# A helical minibinder against a Demerecviridae ribonuclease H

A phenylalanine near the target's C-terminus stood out in this binding site, its aromatic ring set on a helix rich in acidic side chains. The target was a ribonuclease H from an unclassified member of the Demerecviridae, and the binder was a miniprotein of 66 residues. All structures and outcomes described here were computed predictions, and none was tested by experiment.

Target sequence: MAKYLIATDGGARGNGDGTGASAWAFVVYDEGEFRKGSKSEGYPKHHRYTNNAMESLAILEALRWADRRPPHTDVTIFTDSNYMVQTINQWMWGWARSGWTKKSKGEIQNLETIKQIHAIIAKGERVILVKHVKGHQVGNSFEATSNREADALCNVKMDEIEFETEVLK

Starting binder: QLSPKKREKLKRYRAFLRALKDIPIEEAYRRYFGGSSSSSDSLADILDNFRDFLRDFLSDDDDDDQ

Backbone model:
Amino acid sequence: MAKYLIATDGGARGNGDGTGASAWAFVVYDEGEFRKGSKSEGYPKHHRYTNNAMESLAILEALRWADRRPPHTDVTIFTDSNYMVQTINQWMWGWARSGWTKKSKGEIQNLETIKQIHAIIAKGERVILVKHVKGHQVGNSFEATSNREADALCNVKMDEIEFETEVLK
Amino acid sequence: QLSPKKREKLKRYRAFLRALKDIPIEEAYRRYFGGSSSSSDSLADILDNFRDFLRDFLSDDDDDDQ
């Protein structure tokens, strides 16, 4: 049975609040930690394209990639987003049981994306682990190097968006 | 319009972006922008150099003293 390791990252410029370019990325590695491929996408500013929105999209798109693999292809997803680790490993299960509402005041942020993440994981077709990694680490561990690559892809895509907005109008 | 020199630079830029789907950033950068076979630029250096490359495109009065 194949197993994949997937580094994810997402970010937005302009204080992460949708006032600047944004991007998400994921990078796929096999069990031996050899790079198999990546996907990334950037966007011009939009009020919904926050840091957390991009982090959630990175994981959704990684899961959609995994969902297209043969059944029982296990995956471990790495993210530096505490928000997404808490959401996926804890909060969203309670939200799903309560009809996608919070007991506290406020709305569930990024709800449409989180519902789609939940739907893929809840299929139970493969083992899916979502693990936190500390972002922006120096060092040569797989977790550090793969996180830096996903982060770098986000920066490249945001630079691409800014460049194309200015040069190719 | 883009000059022939800028068009050639843009082709390298687009080839670099396409390569990122298949190979690590360090390898793609060496292939399309490195020039030096002995360079061991960090990711931070690569990102800075990429931004500088794009900034040079955004300057209409950019002097290609290279």
């Amino acid at each position: 049975m194949a197993k994949y390791l997937i580094a994810t990252d997402g970010g937005a410029r302009g204080n992460g609040d949708g006032t600047g370019a944004s991007a998400w990325a994921f990078v796929v590695y096999d069990e031996g930690e050899f790079r198999k491929g990546s996907k990334s996408e950037g966007y011009p500013k939009h009020h919904r394209y926050t840091n957390n929105a991009m982090e959630s999209l990175a994981i959704l798109e990684a899961l959609r990639w995994a969902d297209r693999r043969p059944p029982h292809t296990d995956v471990t997803i790495f993210t530096d987003s505490n928000y997404m680790v808490q959401t996926i490993n804890q909060w969203m299960w309670g939200w799903a049981r309560s009809g996608w509402t919070k007991k506290s005041k406020g709305e569930i942020q990024n709800l449409e994306t989180i519902k789609q993440i939940h739907a893929i994981i809840a299929k139970g077709e493969r083992v899916i682990l979502v693990k936190h990694v500390k972002g922006h680490q120096v060092g040569n561990s797989f977790e550090a190097t793969s996180n830096r690559e996903a982060d770098a892809l986000c920066n490249v895509k945001m630079d691409e968006i800014e460049f194309e907005t200015e040069v190719l109008k | 319009q883009l000059s022939p020199k800028k068009r050639e630079k843009l082709k390298r830029y687009r080839a670099f972006l396409r390569a990122l789907k298949d190979i690590p950033i360090e390898e793609a950068y060496r292939r399309y922008f490195g020039g030096s076979s002995s360079s061991s630029d960090s990711l931070a250096d690569i990102l800075d150099n990429f931004r500088d490359f794009l900034r040079d495109f955004l300057s209409d009065d950019d002097d290609d003293d290279q």

In the starting model, the binder's first and third helices gathered L10, Y13, L54, F57 and L58 around that phenylalanine, F163. Farther along the target helix, A152 met the binder's I25, L43 and L47. The binder's backbone from L20 to I23 made hydrogen bonds to the target's R35, in a loop, and S38, in a strand. Each variant was built on the best design so far, called the reference, and compared with it.

## The third helix along the target helix

The first variant carried L47F, at a third-helix leucine that lay against the target's A152 and N155. Relative to the reference, the substitution was predicted to make a far poorer binder. The variant could not be placed on the target with confidence, so its contacts could not be interpreted. A reasonable guess is that the helices passed too closely at the small alanine to admit a ring. L47 was kept.

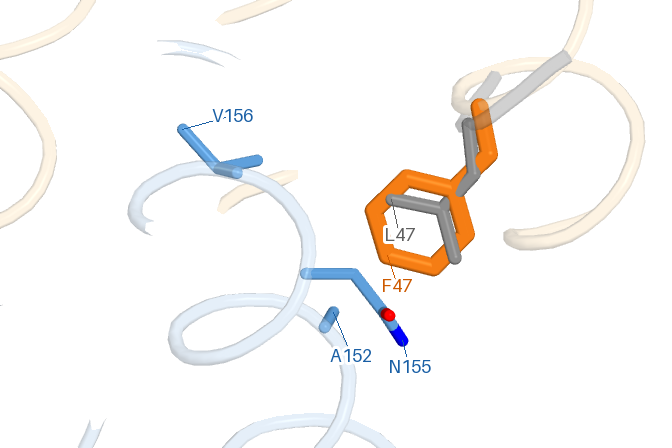
L47F beside the target's A152, N155 and V156, with the old side chain in gray, the new one in orange and target residues in blue. Each close-up shows one of several predicted models, with close polar atoms joined by dashes; only those that persist from model to model count as bonds in the text.

Next came L54D, two turns along, where the leucine rested on the target's D159 and F163. Predicted binding was greatly diminished, and again no reliable arrangement of the complex emerged. Aspartate probably covered the aromatic ring poorly while bringing a negative charge up to D159. The leucine stayed.

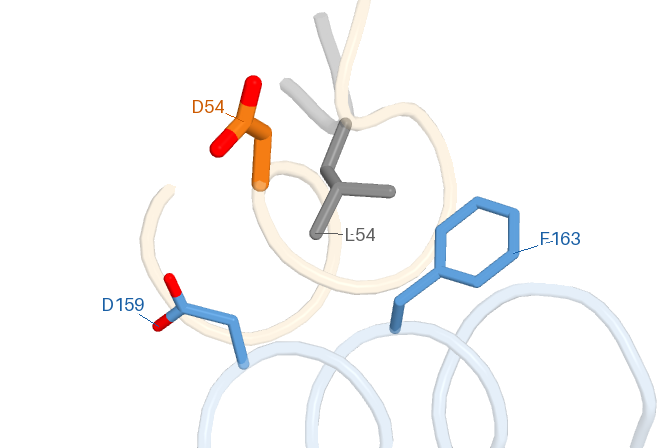
L54D, overlaid on the earlier design's pose, with the target's D159 and F163.

L58K changed a leucine late in the same helix that touched the target's F163, E166 and V167. In this variant, the modelled association was stronger than in the reference. The lysine itself lay only against V167, but the binder's F57 gained contact with the target's V167 and L168, and its Y13 formed a hydrogen bond to the target's E164. A flexible, positive side chain may have suited this acidic rim and let its neighbors settle, although it made no salt bridge. L58K was carried forward.

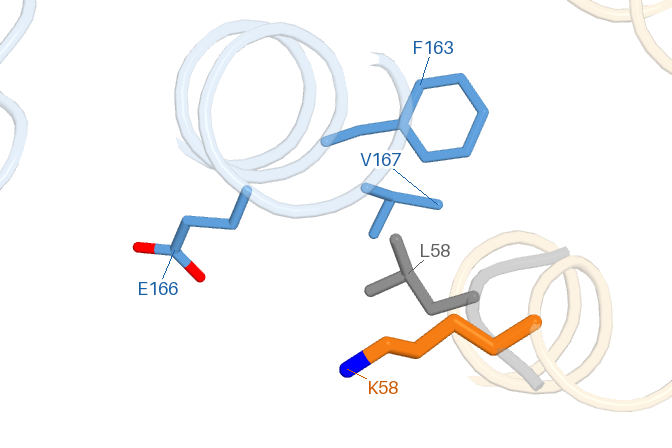
L58K with the target's F163, E166 and V167.

At the other end of the helix, L43I altered a leucine seated on the target's R148 and A152. With isoleucine in place, computed binding was about the same as for the reference. The new residue held on to R148 alone, while the binder's F16 moved against the target's V156 and its I25 let go of the target's L153. These small exchanges apparently balanced out, and the substitution was not adopted.

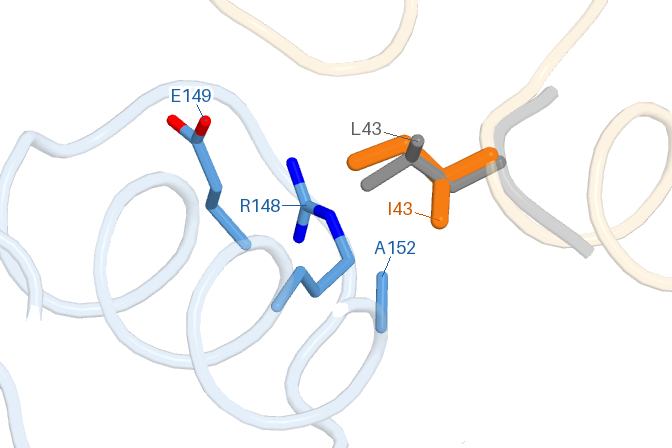
L43I with the target's R148, E149 and A152.

## The first helix and the target strand

F16I replaced a first-helix phenylalanine that only grazed the target's V156. The predicted outcome was a large loss of affinity, with no trustworthy placement of the binder. So marginal a contact did not explain the result. The ring may have supported the binder's own core, and a β-branched isoleucine would fill that space differently. F16 remained.

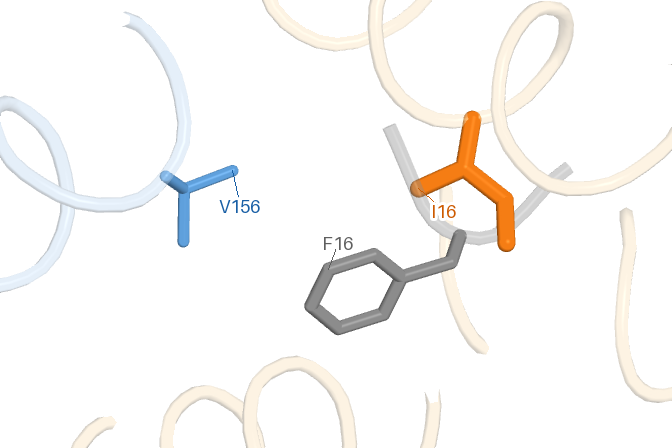
F16I with the target's V156.

K21E reversed a charge near the end of the first helix, where the lysine's backbone was hydrogen-bonded to the backbone of the target's S38. The substitution seemed, in the prediction, to leave affinity higher. Glutamate made the same bond and nothing changed elsewhere, so the contacts offered no explanation. A longer-range attraction to the target's R35 was one possibility. K21E joined L58K in the reference.

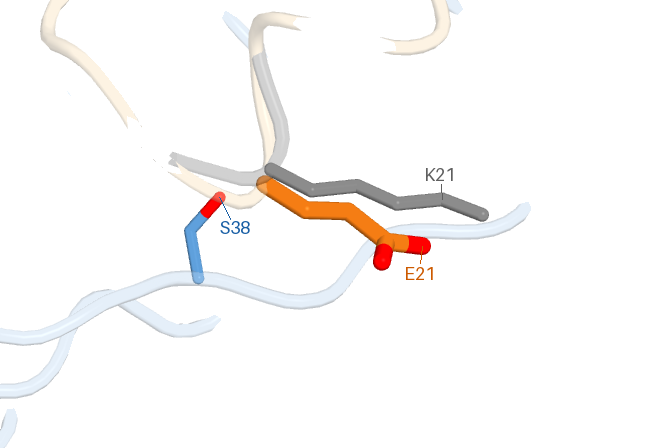
K21E with the target's S38.

## Charged residues flanking the site

L43D put an acid in place of the third-helix leucine that leaned on the target's R148 and A152. Compared with the reference, it made a poorer binder in the model. The aspartate merely brushed the target's R148 and E149, without pairing with the arginine. At the far end, the binder's K58 gained a salt bridge to the target's E166, but its L10 left the target's F163 and its R14 lost a salt bridge to the target's E164. Since isoleucine had been tolerated, position 43 probably needed nonpolar bulk. Leucine was retained.

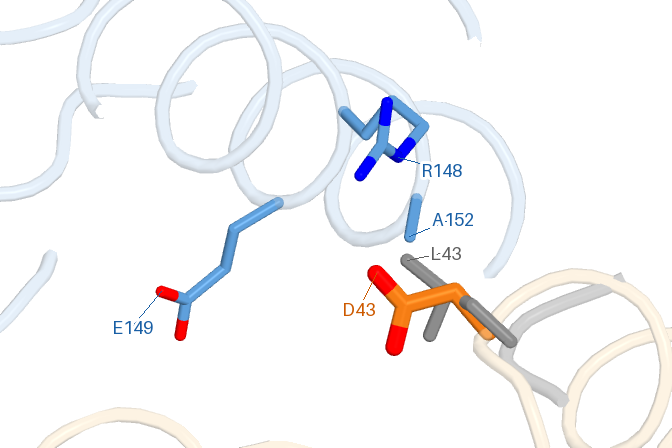
L43D with the target's R148, E149 and A152.

The next variant, R51L, removed a third-helix arginine that formed a salt bridge with the target's D159 while sitting near the positive charge of the target's R13. Modelled binding was diminished. Leucine scarcely reached D159, and although the binder's E21 gained a backbone hydrogen bond to the target's R35, its L10 and R14 again lost their contacts with F163 and E164. The pairing with D159 was presumably worth more than relief from the repulsion, and R51 stayed.

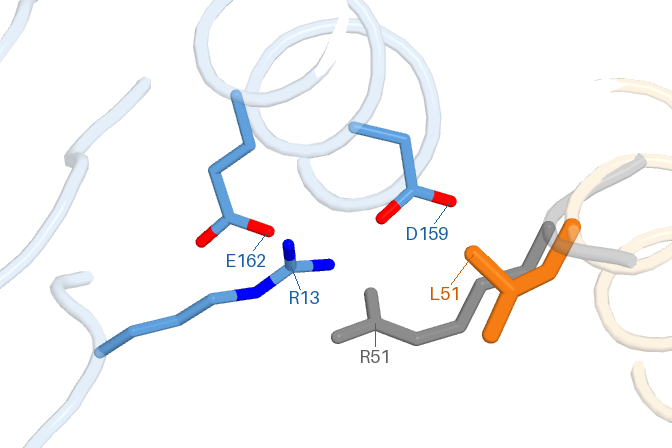
R51L with the target's R13, D159 and E162.

L17N exchanged a first-helix leucine that lay on the target's E160. In this variant, the predicted association was far weaker than in the reference. Asparagine made only glancing contact with the target's V156, K157 and E160, and the binder's Y13 traded its hydrogen bond to E164 for packing against E160. The aliphatic part of a glutamate offers a nonpolar surface, which the small polar amide likely covered poorly. The substitution was dropped.

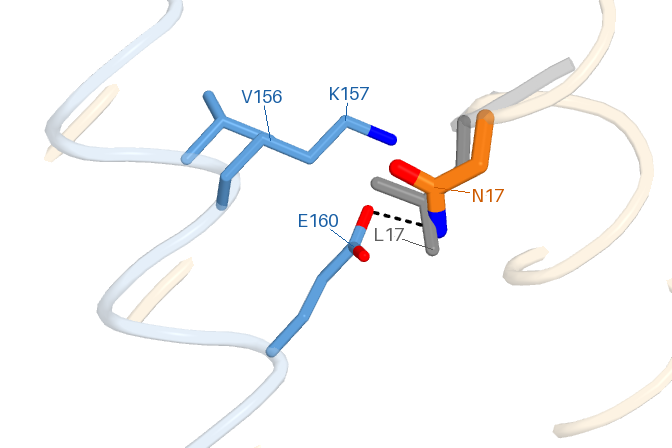
L17N with the target's V156, K157 and E160.

F16I then recurred, now on the reference containing E21, where the phenylalanine still only skimmed the target's V156. With it in place, computed binding was far weaker. Isoleucine had no consistent contact with the target, and the binder shifted, its Y13 losing the target's F163 and E164 and its I25 losing A152. Losses at both ends of the site fitted the idea that F16 held the binder's helices in position. The reference was unchanged.

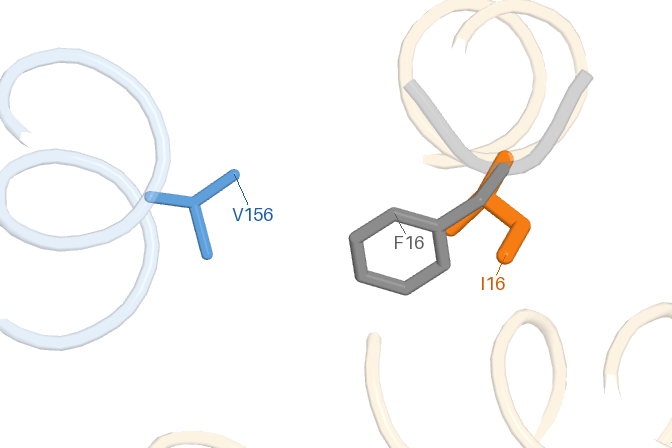
F16I with the target's V156.

I23D fell in the loop after the first helix, where the isoleucine's backbone was hydrogen-bonded to the target's R35. The prediction was essentially no change in affinity. Aspartate preserved that bond and added no salt bridge, suggesting that the main chain did the work here. The variant was not carried forward.

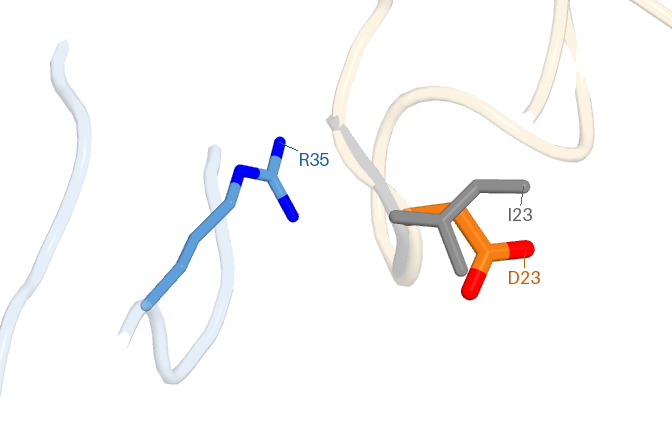
I23D with the target's R35.

## Around the target's C-terminal turns

L54R placed an arginine where the binder's leucine covered the target's D159 and F163. It appeared to leave predicted affinity where it was. The arginine lay along the target's E162, F163 and V167 and formed a salt bridge with E162, though it also approached the target's positive R13. Elsewhere in the binder, F53 reached F163, F50 came away from V156 and D159, and Y13 lost its bond to E164. Unlike aspartate, arginine could apparently cover the ring with its long stem while complementing the surrounding acids. With no net gain, L54 was kept.

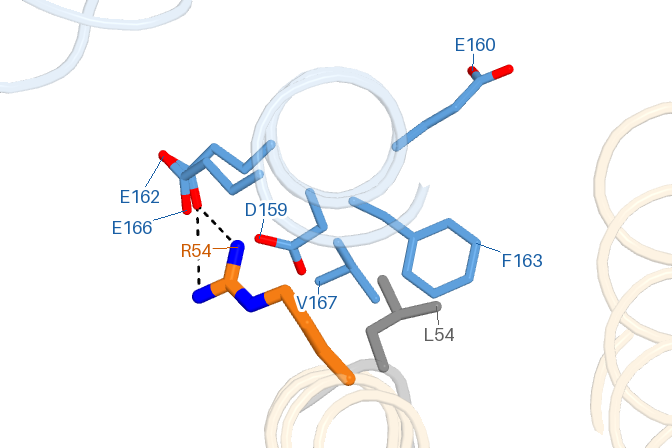
L54R with the target's D159, E162, F163 and V167 among the residues drawn.

R14A truncated the first-helix arginine that paired with the target's E164. Relative to the reference, it was predicted to make a far poorer binder. Alanine made no lasting contact, and the binder's Y13 also lost its hydrogen bond to E164; a new salt bridge from K58 to the target's E166 did not compensate. Depriving E164 of both partners may have contributed, as may the loss of a long, positive side chain facing an acidic surface. R14 remained.

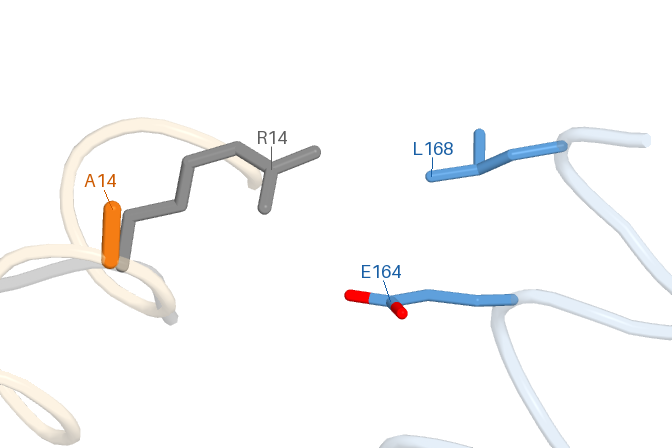
R14A with the target's E164 and L168.

F50L shortened a third-helix residue whose ring pressed on the target's V156 and D159. Predicted binding was enhanced. The leucine had only a light contact with V156, but the neighboring R51 gained a hydrogen bond to the target's N155, while the binder's Y13 lost its bond to E164. The smaller side chain perhaps let the helix seat more comfortably and brought R51 into position. F50L entered the reference.

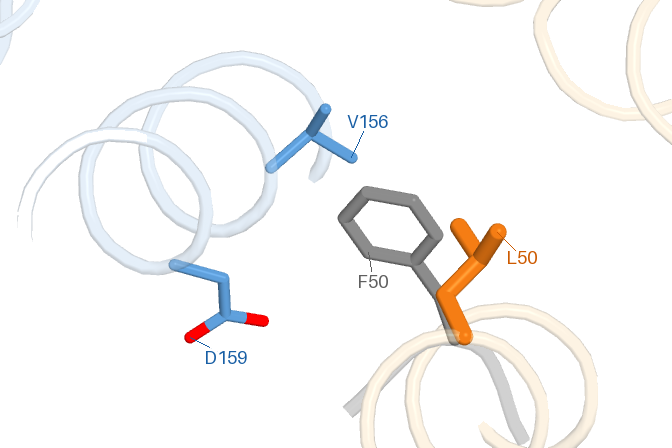
F50L with the target's V156 and D159.

K58L restored the original leucine where the lysine rested against the target's V167. In this variant, the modelled association was about as strong as in the reference. Leucine returned to the target's F163 and E166, while the binder's L10 and F57 lost the target's L168 and its R14 lost the salt bridge to E164. The earlier advantage of lysine therefore seemed to depend on the rest of the sequence, which now included E21 and L50. K58 stayed.

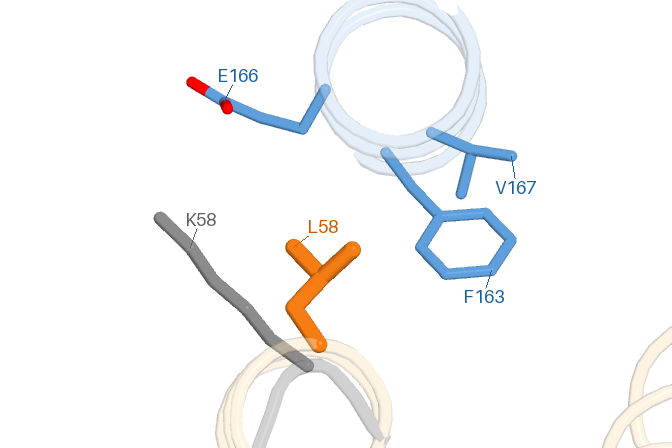
K58L with the target's F163, E166 and V167.

L2M changed a leucine in the binder's N-terminal loop that lay on the target's L168. With methionine in place, expected binding was about the same as for the reference. It only just reached L168, and the salt bridge between the binder's R14 and the target's E164 was again absent. The peripheral contact probably mattered little, and that bridge alone seemed unlikely to explain the cost of R14A. L2 was retained.

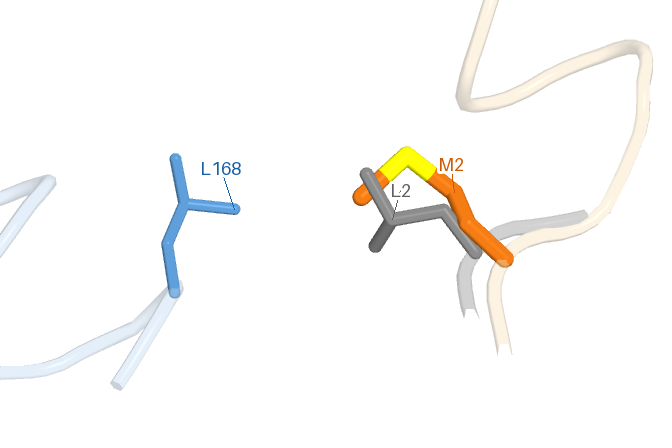
L2M with the target's L168.

## The interface as a whole

The best design combined K21E, F50L and L58K. It was predicted to bind far better than the starting design, with a confidently modelled interface.

Final binder: QLSPKKREKLKRYRAFLRALEDIPIEEAYRRYFGGSSSSSDSLADILDNLRDFLRDFKSDDDDDDQ

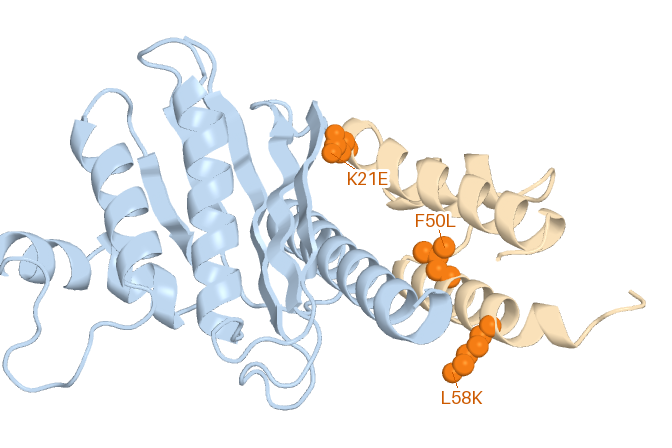
The whole final complex, with the target in pale blue, the binder in pale orange and the side chains changed by K21E, F50L and L58K as orange spheres.

The predictions favored a binder that laid nonpolar side chains along the target's C-terminal helix. The binder's L10, Y13, L54 and F57 enclosed F163, its L17 covered E160, and its I25, L43 and L47 surrounded A152. Position 43 accepted leucine or isoleucine, and position 54 leucine or arginine. Leucine was preferred to phenylalanine at both 47 and 50, whereas phenylalanine was much preferred to isoleucine at 16, probably for the binder's own fold.

Around this core, the models favored arginines at binder positions 14 and 51, facing the target's E164 and D159, and a backbone from 20 to 23 able to hydrogen-bond with the target's R35 and S38. Glutamate did better than lysine at 21, and lysine at 58 was at least as good as leucine. The changes to avoid were those that put short polar or acidic side chains in place of the binder's leucines at 17, 43 and 54, added a ring at 47, removed the ring at 16, or took away either arginine.